# Nanobody substitutions against a Mesorhizobium TOBE domain-containing protein

The target is a TOBE domain-containing protein from an unclassified Mesorhizobium.

Target sequence, possibly a single domain of the protein: PAMNMLRGEIAIDGGSPSFRGSGGISLPLAAVPSTGSGEQVVLGIRPEHLQLSQDEGIPVTVVVVEPTGSEVQLIGRTAGGDEIVANFRERHSFTPGETVRLTAEPGLIHLFHGETGQRFELRARQ

Starting nanobody, numbered sequentially rather than by an antibody scheme: QVQLQESGGGLVQAGGSLRLSCAASGSITSSNLVGWYRQAPGKQREFVAISQDGETEYAGSVKGRFTISRDNAKNTVYLQMNSLEPEDTAVYYCNVAKGLKVYWGQGTQVTVSA

Predicted starting complex, target first:
Amino acid sequence: PAMNMLRGEIAIDGGSPSFRGSGGISLPLAAVPSTGSGEQVVLGIRPEHLQLSQDEGIPVTVVVVEPTGSEVQLIGRTAGGDEIVANFRERHSFTPGETVRLTAEPGLIHLFHGETGQRFELRARQ
Amino acid sequence: QVQLQESGGGLVQAGGSLRLSCAASGSITSSNLVGWYRQAPGKQREFVAISQDGETEYAGSVKGRFTISRDNAKNTVYLQMNSLEPEDTAVYYCNVAKGLKVYWGQGTQVTVSA
Repeated sequence: PAMNMLRGEIAIDGGSPSFRGSGGISLPLAAVPSTGSGEQVVLGIRPEHLQLSQDEGIPVTVVVVEPTGSEVQLIGRTAGGDEIVANFRERHSFTPGETVRLTAEPGLIHLFHGETGQRFELRARQ
Repeated sequence: QVQLQESGGGLVQAGGSLRLSCAASGSITSSNLVGWYRQAPGKQREFVAISQDGETEYAGSVKGRFTISRDNAKNTVYLQMNSLEPEDTAVYYCNVAKGLKVYWGQGTQVTVSA
């Protein structure tokens, strides 16, 4: 499945890097490029790497829920208008219109240049 | 909750070598992304090296001179720094991504004299 892509910028808060996206999205980053704060980036997260969170992560309004056997695909939308797809290996009950919070382990997050979509070399697997 | 403590910094002449250690208070595995970053006075913290699942990546300025490694049985991450240059002078920080959190150490000073 296609990777979720969110536009935003890198921020350095107290020495700790984070991603800042539209609609107030803020996610911690484990690996960042050598360029500094304010760089425009695209954050990528695979649907299978998203997980539900109680208090942190991306607020997503549920639009469609597609059960497939024991798995569930959630399609939702952020406050900034971005579509988010999440794949869960266990069945979850979601109601369209509800808001859930989705996050990912920082070690599984990808970064791309905002202008070109070219991957930063952080975490390149060759 | 993971606490990280760097050690091994100090003063060294250009061309010399240092090995930094980062001891973690909890277990780390090869799937946990670990990294080294550095911050020189007046500059932003910048990437040096990362390791995950047996793969490594280095900043261009240190590639070939620095090597990240780890001993997961000892919960320790290392940075071997060879052919040091005055431009490598900085406070060096390690980090570990474990679960949903990123943990940072307090840093160790490396000073390279001409």

All structures and changes in binding described here are computed predictions, not measurements.

1. What does Ala97Ser + Leu100Tyr, in the nanobody's CDR3, do to the starting design? The pair is predicted to be harmful and is dropped. Originally, Ala97 grazes target Ala30, Pro106 and Gly107, while Leu100 rests against target Gln51, Thr103 and Glu105. The mutant cannot be placed reliably on the target, so its contacts are unknown, and either the added hydroxyl at 97 or the bulkier ring at 100 could be responsible.

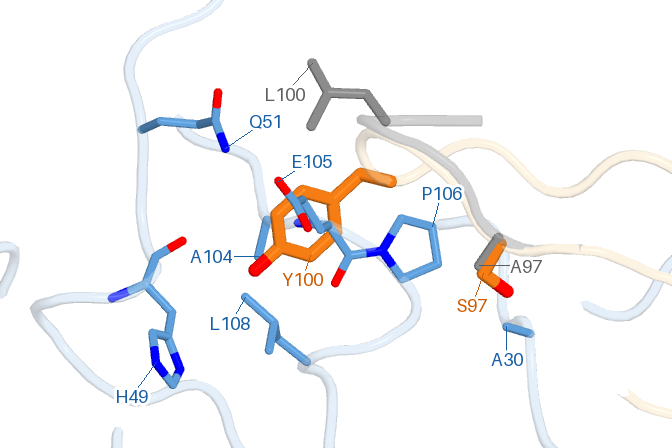
Ala97Ser + Leu100Tyr is overlaid on the earlier pose near target Ala30, Gln51, Glu105 and Pro106, with old side chains gray, new ones orange and target residues blue. Dashes in these pictures mark polar contacts in a single prediction; the text counts only contacts that most of the models share.

2. How does Gly99Ser, also in CDR3, fare? Predicted affinity increases, and this mutant becomes the working design. Gly99 only brushes target Glu105 and Pro106, whereas Ser99 and its neighbor Leu100 both gain backbone hydrogen bonds to Glu105. Serine is less flexible than glycine and may steady the loop. The gain comes even though binder Glu57 loses its packing against target Glu121 and its hydrogen bonds to the backbone of target Leu122 and Ala124.

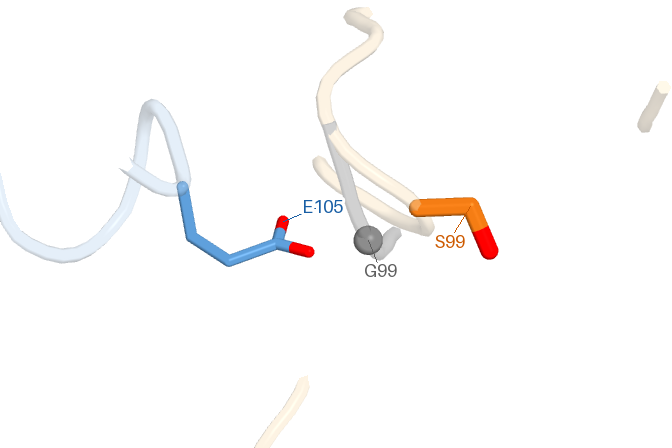
Gly99Ser is shown beside target Glu105.

3. What follows from Gln52Glu + Leu100Asp, in CDR2 and CDR3? The mutant scores far below the working design. Gln52 lightly contacts target Gly107, Leu108 and Arg123, and Leu100 lies against target Gln51 and Thr103 through Glu105. No dependable arrangement emerges after the change. Aspartate would remove nonpolar surface and put a negative charge near target Glu105, a plausible cost, though the two substitutions are not tested separately.

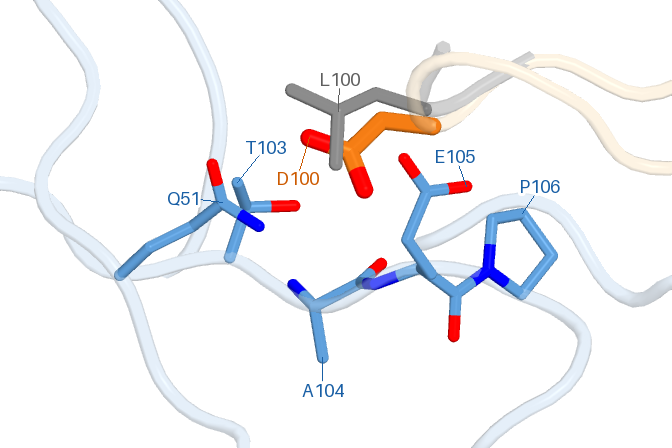
Leu100Asp is laid onto the earlier pose near target Gln51, Thr103 and Glu105.

4. Does Thr56Ile in CDR2 make a difference? It brings a predicted loss, so threonine stays. Neither residue keeps a consistent contact with the target, which leaves the result unexplained by the interface contacts.

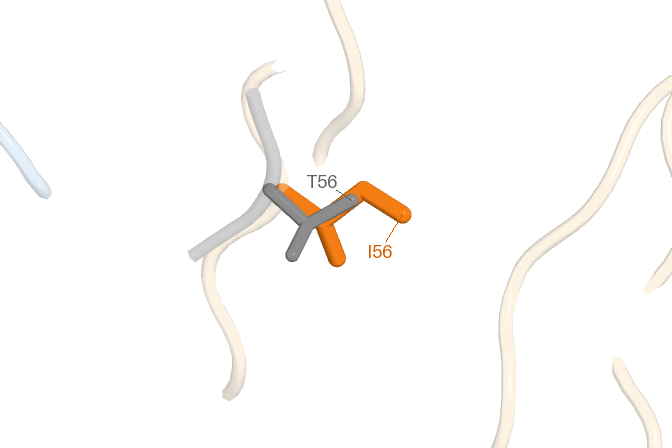
Thr56Ile is shown with no target residue near enough to draw.

5. What is the effect of Leu33Pro in CDR1? The modelled interface improves, and Pro33 joins Ser99 in the working design. Leu33 sits against target Gly107, while proline reaches both Gly107 and Ala30. The nanobody also shifts: framework Tyr37 now meets target Pro17, and framework Phe47 meets target Ala31 and Val32. Binder Tyr37, Gln44 and Arg45 give up hydrogen bonds to the backbone of target Ala30, Gly36 and Gly15, respectively. A compact, rigid ring may fit well against the small target residues beside it.

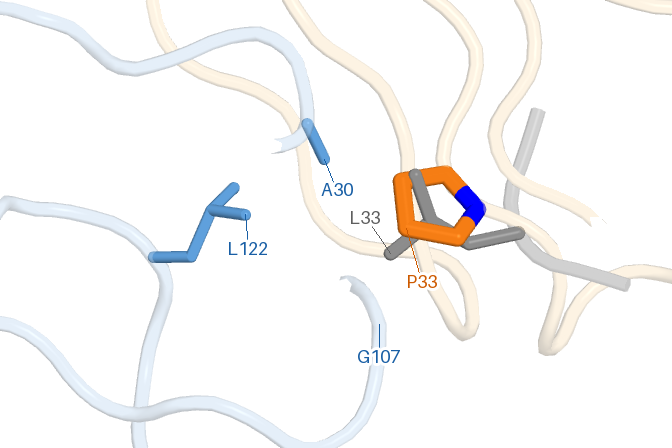
Leu33Pro appears with target Ala30, Gly107 and Leu122.

6. How does Pro33Ser + Leu100Ala, spanning CDR1 and CDR3, compare? Predicted affinity decreases sharply. The pair removes the ring that lies on target Ala30 and Gly107 and trims the side chain that covers target Gln51 and Thr103 through Glu105. The mutant has no well-defined position on the target. Lost packing is a likely cause, but each site's share is unknown.

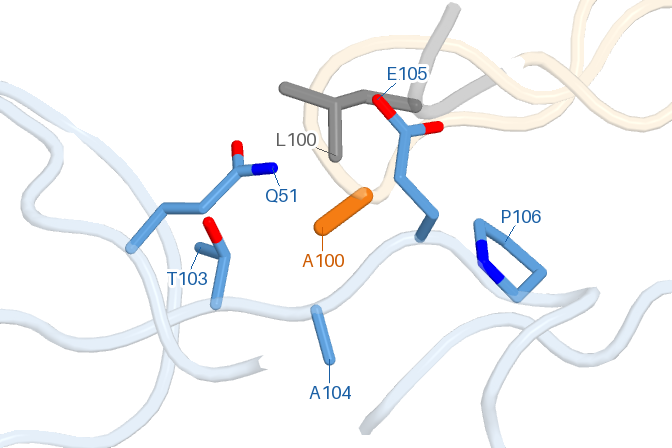
Leu100Ala is shown among target Gln51, Thr103, Ala104 and Glu105.

7. What happens with Ala97Leu in CDR3? A large predicted loss results. In the working design, the methyl group of Ala97 nestles against target Ala30 and Pro106, while with leucine the placement of the nanobody becomes uncertain. The space that accommodates alanine is probably too tight for a longer, branched side chain.

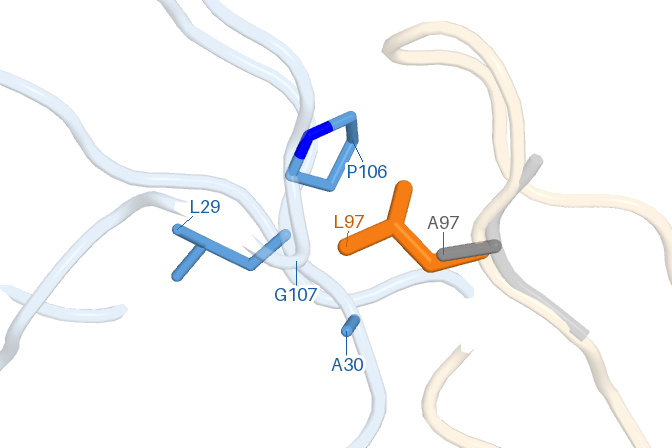
Ala97Leu is superimposed on the earlier pose beside target Leu29, Ala30, Pro106 and Gly107.

8. Where does Val102Ile, near the end of CDR3, rank? It is predicted to be harmless, scoring about level with the working design, which keeps valine. Val102 contacts target Pro106, and isoleucine preserves that contact while extending to target Leu29. There seems to be room for an extra carbon, but the added contact brings no evident benefit.

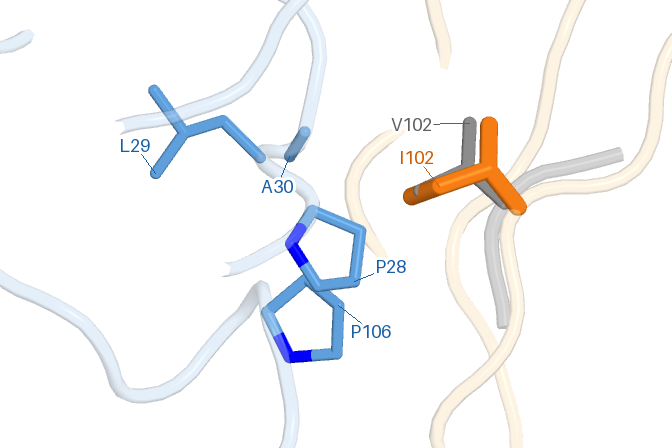
Val102Ile appears with target Pro28, Leu29, Ala30 and Pro106.

9. What comes of Ile50Leu in CDR2? The modelled interface deteriorates severely. Ile50 lies against target Ala31 and Leu122, and the leucine mutant yields no trustworthy complex. Because these side chains are isomers of similar hydrophobicity, the result suggests that shape matters here, including where the chain branches.

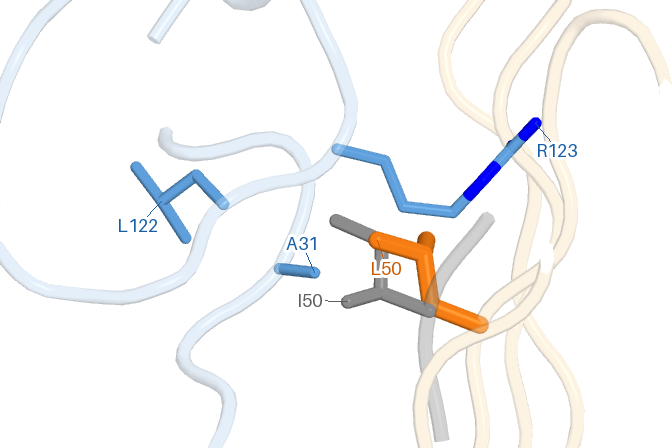
Ile50Leu is shown near target Ala31, Leu122 and Arg123.

10. How does the design respond to Val102Phe in CDR3? This mutant scores far below the working design. Valine's contact with target Pro106 gives way to a complex too uncertain to interpret. Since isoleucine is tolerated, the likely difficulty is the greater size and flat, rigid shape of the aromatic ring.

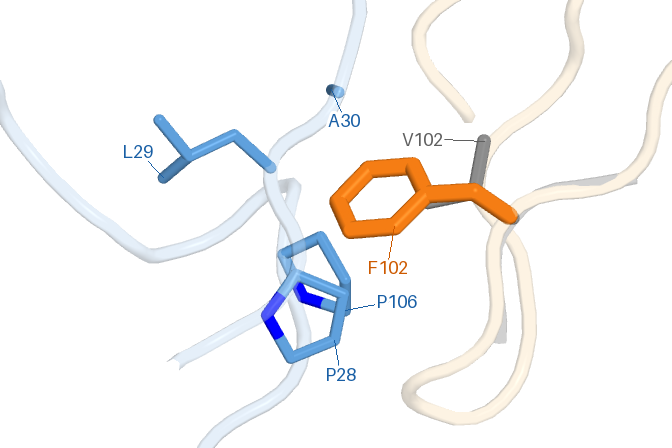
Val102Phe is overlaid on the earlier pose near target Pro28, Leu29, Ala30 and Pro106.

11. What does Gly35Val + Thr56Ile, in CDR1 and CDR2, produce? Predicted affinity decreases, and neither substitution is kept. Gly35 scarcely reaches target Ala31, whereas valine presses on both Ala30 and Ala31. Thr56 grazes target Leu122, and isoleucine makes no lasting contact. Binder Tyr37 and Asn95 gain hydrogen bonds to the backbone of target Ala30, but Tyr37 loses its packing with target Pro17 and Ala31, as does binder Phe47 with target Val32. Thr56Ile alone is unfavorable in mutant 4, so the loss cannot be pinned on valine.

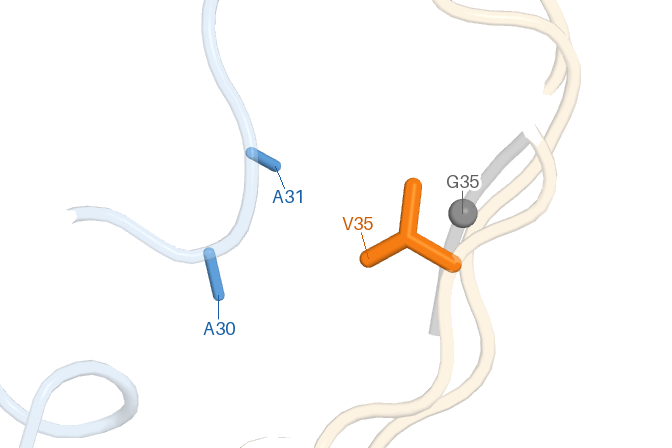
Gly35Val is shown beside target Ala30 and Ala31.

12. How does Pro33Asn in the binder's CDR1 turn out? It is predicted to be very harmful. Proline rests on target Ala30 and Gly107, but with asparagine no reliable binding geometry is found. A polar amide may be a poor match for this patch, and it also lacks proline's restraint on the backbone.

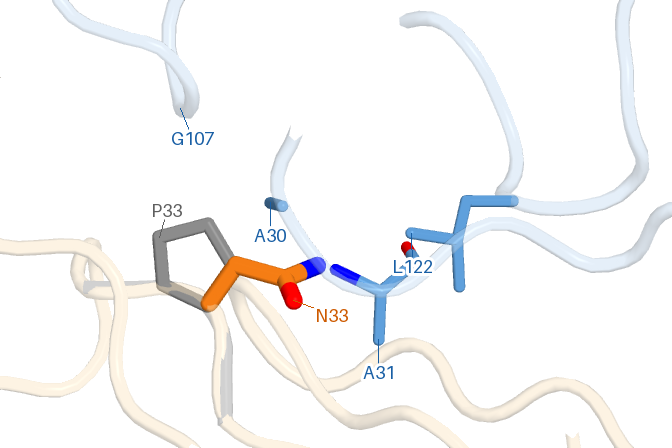
Pro33Asn is laid onto the earlier pose with target Ala30, Ala31, Gly107 and Leu122.

13. What is the result of Ile50Tyr in CDR2? The predicted loss is large. Isoleucine supplies an aliphatic surface to target Ala31 and Leu122, while the tyrosine mutant has no settled placement from which to read contacts. Its broad ring and polar hydroxyl may fit poorly at a site that already appears sensitive to shape.

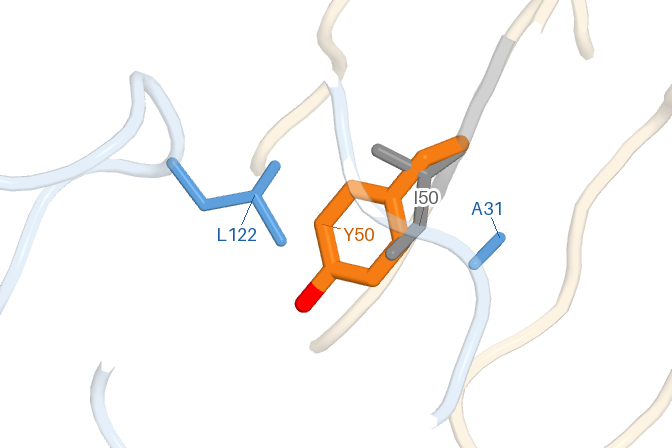
Ile50Tyr is superimposed on the earlier pose beside target Ala31 and Leu122.

14. Does Asn95Val, at the base of CDR3, change the prediction? Yes, the modelled interface deteriorates greatly. Asn95 makes only glancing contact with target Ala31 in the working design, and the valine mutant cannot be positioned with any certainty. So light a contact does not explain so large an effect.

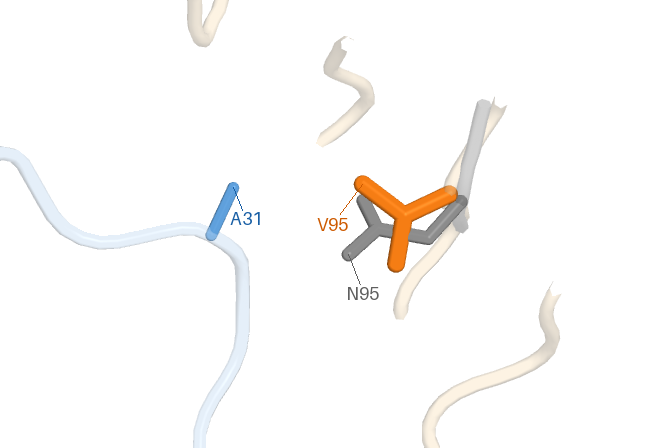
Asn95Val is overlaid on the earlier pose next to target Ala31.

15. What happens when the binder's CDR1 carries Pro33Phe + Gly35Arg? The mutant scores far below the working design. Proline fits against target Ala30 and Gly107, and glycine just reaches target Ala31. Their replacements leave the complex poorly defined. Both are much larger and could crowd this target loop, and arginine adds a charge near nonpolar residues, but neither is tested alone.

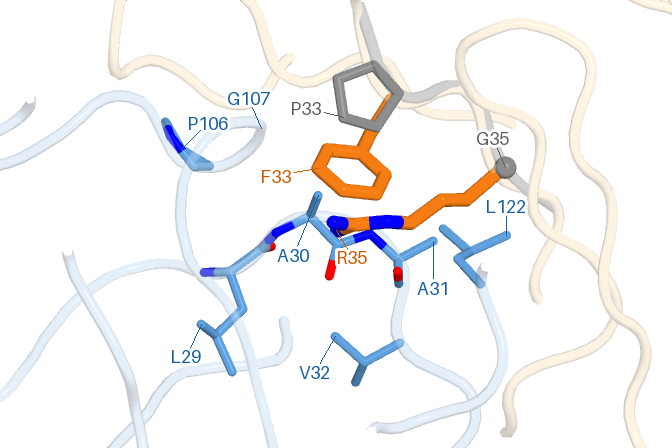
Pro33Phe + Gly35Arg is laid onto the earlier pose near target Ala30, Ala31, Val32 and Gly107.

16. How does Leu100Ser in CDR3 fare? Predicted affinity decreases steeply. Leucine spreads over target Gln51, Thr103, Ala104 and Glu105 and has a backbone hydrogen bond to Glu105, whereas serine gives no credible bound arrangement. Serine could in principle make the same backbone bond, so this single substitution suggests that leucine's side-chain packing is important.

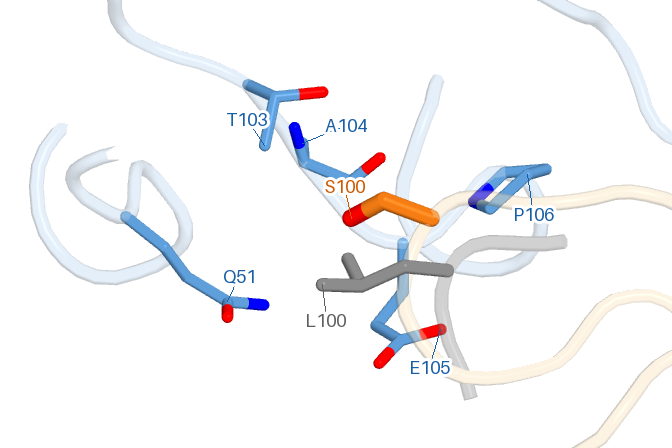
Leu100Ser appears among target Gln51, Thr103, Ala104 and Glu105.

17. What does Glu57Tyr + Ala97Tyr, in CDR2 and CDR3, do? The combination is predicted to be strongly harmful. Glu57 lies against target Pro33 and Glu121, close to the latter's negative charge, and Ala97 meets target Ala30 and Pro106. The mutant's contacts cannot be assigned reliably. Crowding at 97 would agree with the Ala97Leu result and could mask any benefit from removing the repulsion at 57, but the effects are not separated.

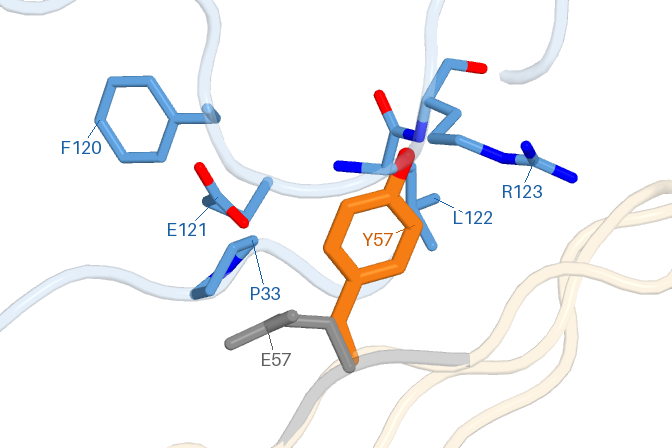
Glu57Tyr is superimposed on the earlier pose near target Pro33, Glu121 and Leu122.

18. Where does Pro33Ala in the binder's CDR1 rank? It scores far below the working design. Proline's packing with target Ala30 and Gly107 is replaced by an uncertain fit. Alanine is small and nonpolar, so those properties alone appear insufficient. Together with Pro33Asn, this points to a role for proline's ring, through its contact surface, its rigidity or both.

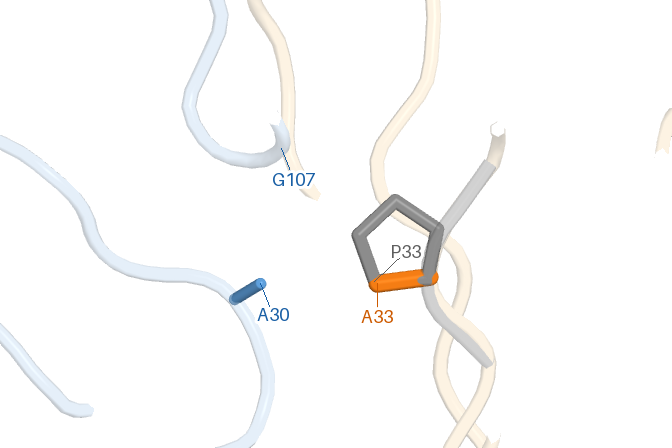
Pro33Ala is overlaid on the earlier pose beside target Ala30 and Gly107.

19. What follows from Ile50Met + Ser99Phe, in CDR2 and CDR3? The predicted gain is large, and both substitutions enter the working design. Met50 contacts target Ala31 and Leu122, as isoleucine does. Phe99 only skims target Glu105 and lacks the backbone hydrogen bond that Ser99 makes to it. These contacts do not account for the gain. Unbranched, flexible methionine may adapt to the site in a way that leucine and tyrosine cannot, but neither substitution can be credited alone.

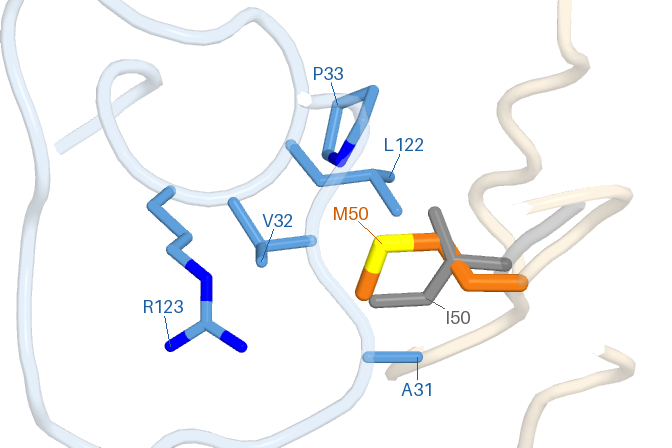
Ile50Met is shown with target Ala31, Val32, Pro33 and Leu122.

The best design overall is mutant 19, which carries Leu33Pro + Ile50Met + Gly99Phe relative to the start. It scores far above the starting nanobody, and its interface is predicted with confidence.

Final sequence: QVQLQESGGGLVQAGGSLRLSCAASGSITSSNPVGWYRQAPGKQREFVAMSQDGETEYAGSVKGRFTISRDNAKNTVYLQMNSLEPEDTAVYYCNVAKFLKVYWGQGTQVTVSA

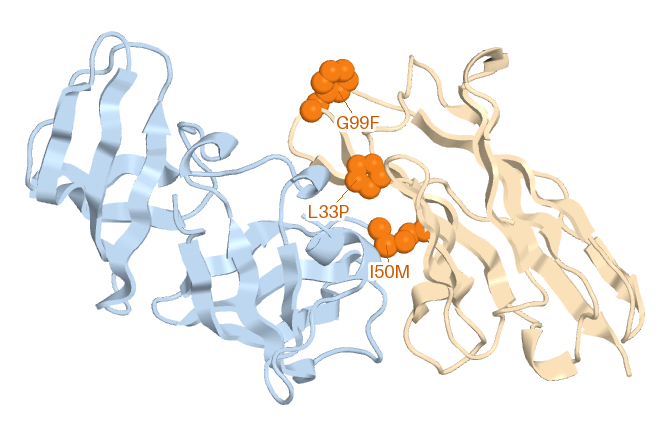
The whole final complex is shown with the target pale blue, the binder pale orange and the side chains that differ from the start as orange spheres.

Against this target, the predictions favor closely fitted, mostly nonpolar side chains facing the loop around target Ala30 and Ala31 and the stretch from target Thr103 to Gly107. Binder positions 33 and 97 bridge those segments, with proline preferred at 33 and alanine at 97. Leucine is favored at binder position 100, where it covers target Gln51 and Thr103 through Glu105 and keeps a backbone hydrogen bond to Glu105. Either valine or isoleucine suits binder position 102, against target Pro106. At binder position 50, facing target Ala31 and Leu122, isoleucine serves, and methionine paired with binder Phe99 scores best.

The nanobody's framework also carries part of the modelled interface, although no mutant tests it. Tyr37, Arg45, Phe47 and Trp104 together cover target Gly15 through Pro17 and Ala31 through Pro33. In CDR2, Gln52 hydrogen-bonds to the backbone of target Gly107, and Glu57 rests against target Pro33 and Glu121 despite sharing the latter's charge.

The predictions disfavor bulk at binder position 97, phenylalanine at 102, leucine or tyrosine at 50, and exchanging the proline at 33 for alanine or asparagine. Every mutant that replaces binder Leu100 scores lower, although only serine is tested alone. The predictions also favor keeping binder Thr56 and Asn95, whose sparse contacts give little warning of the cost of changing them.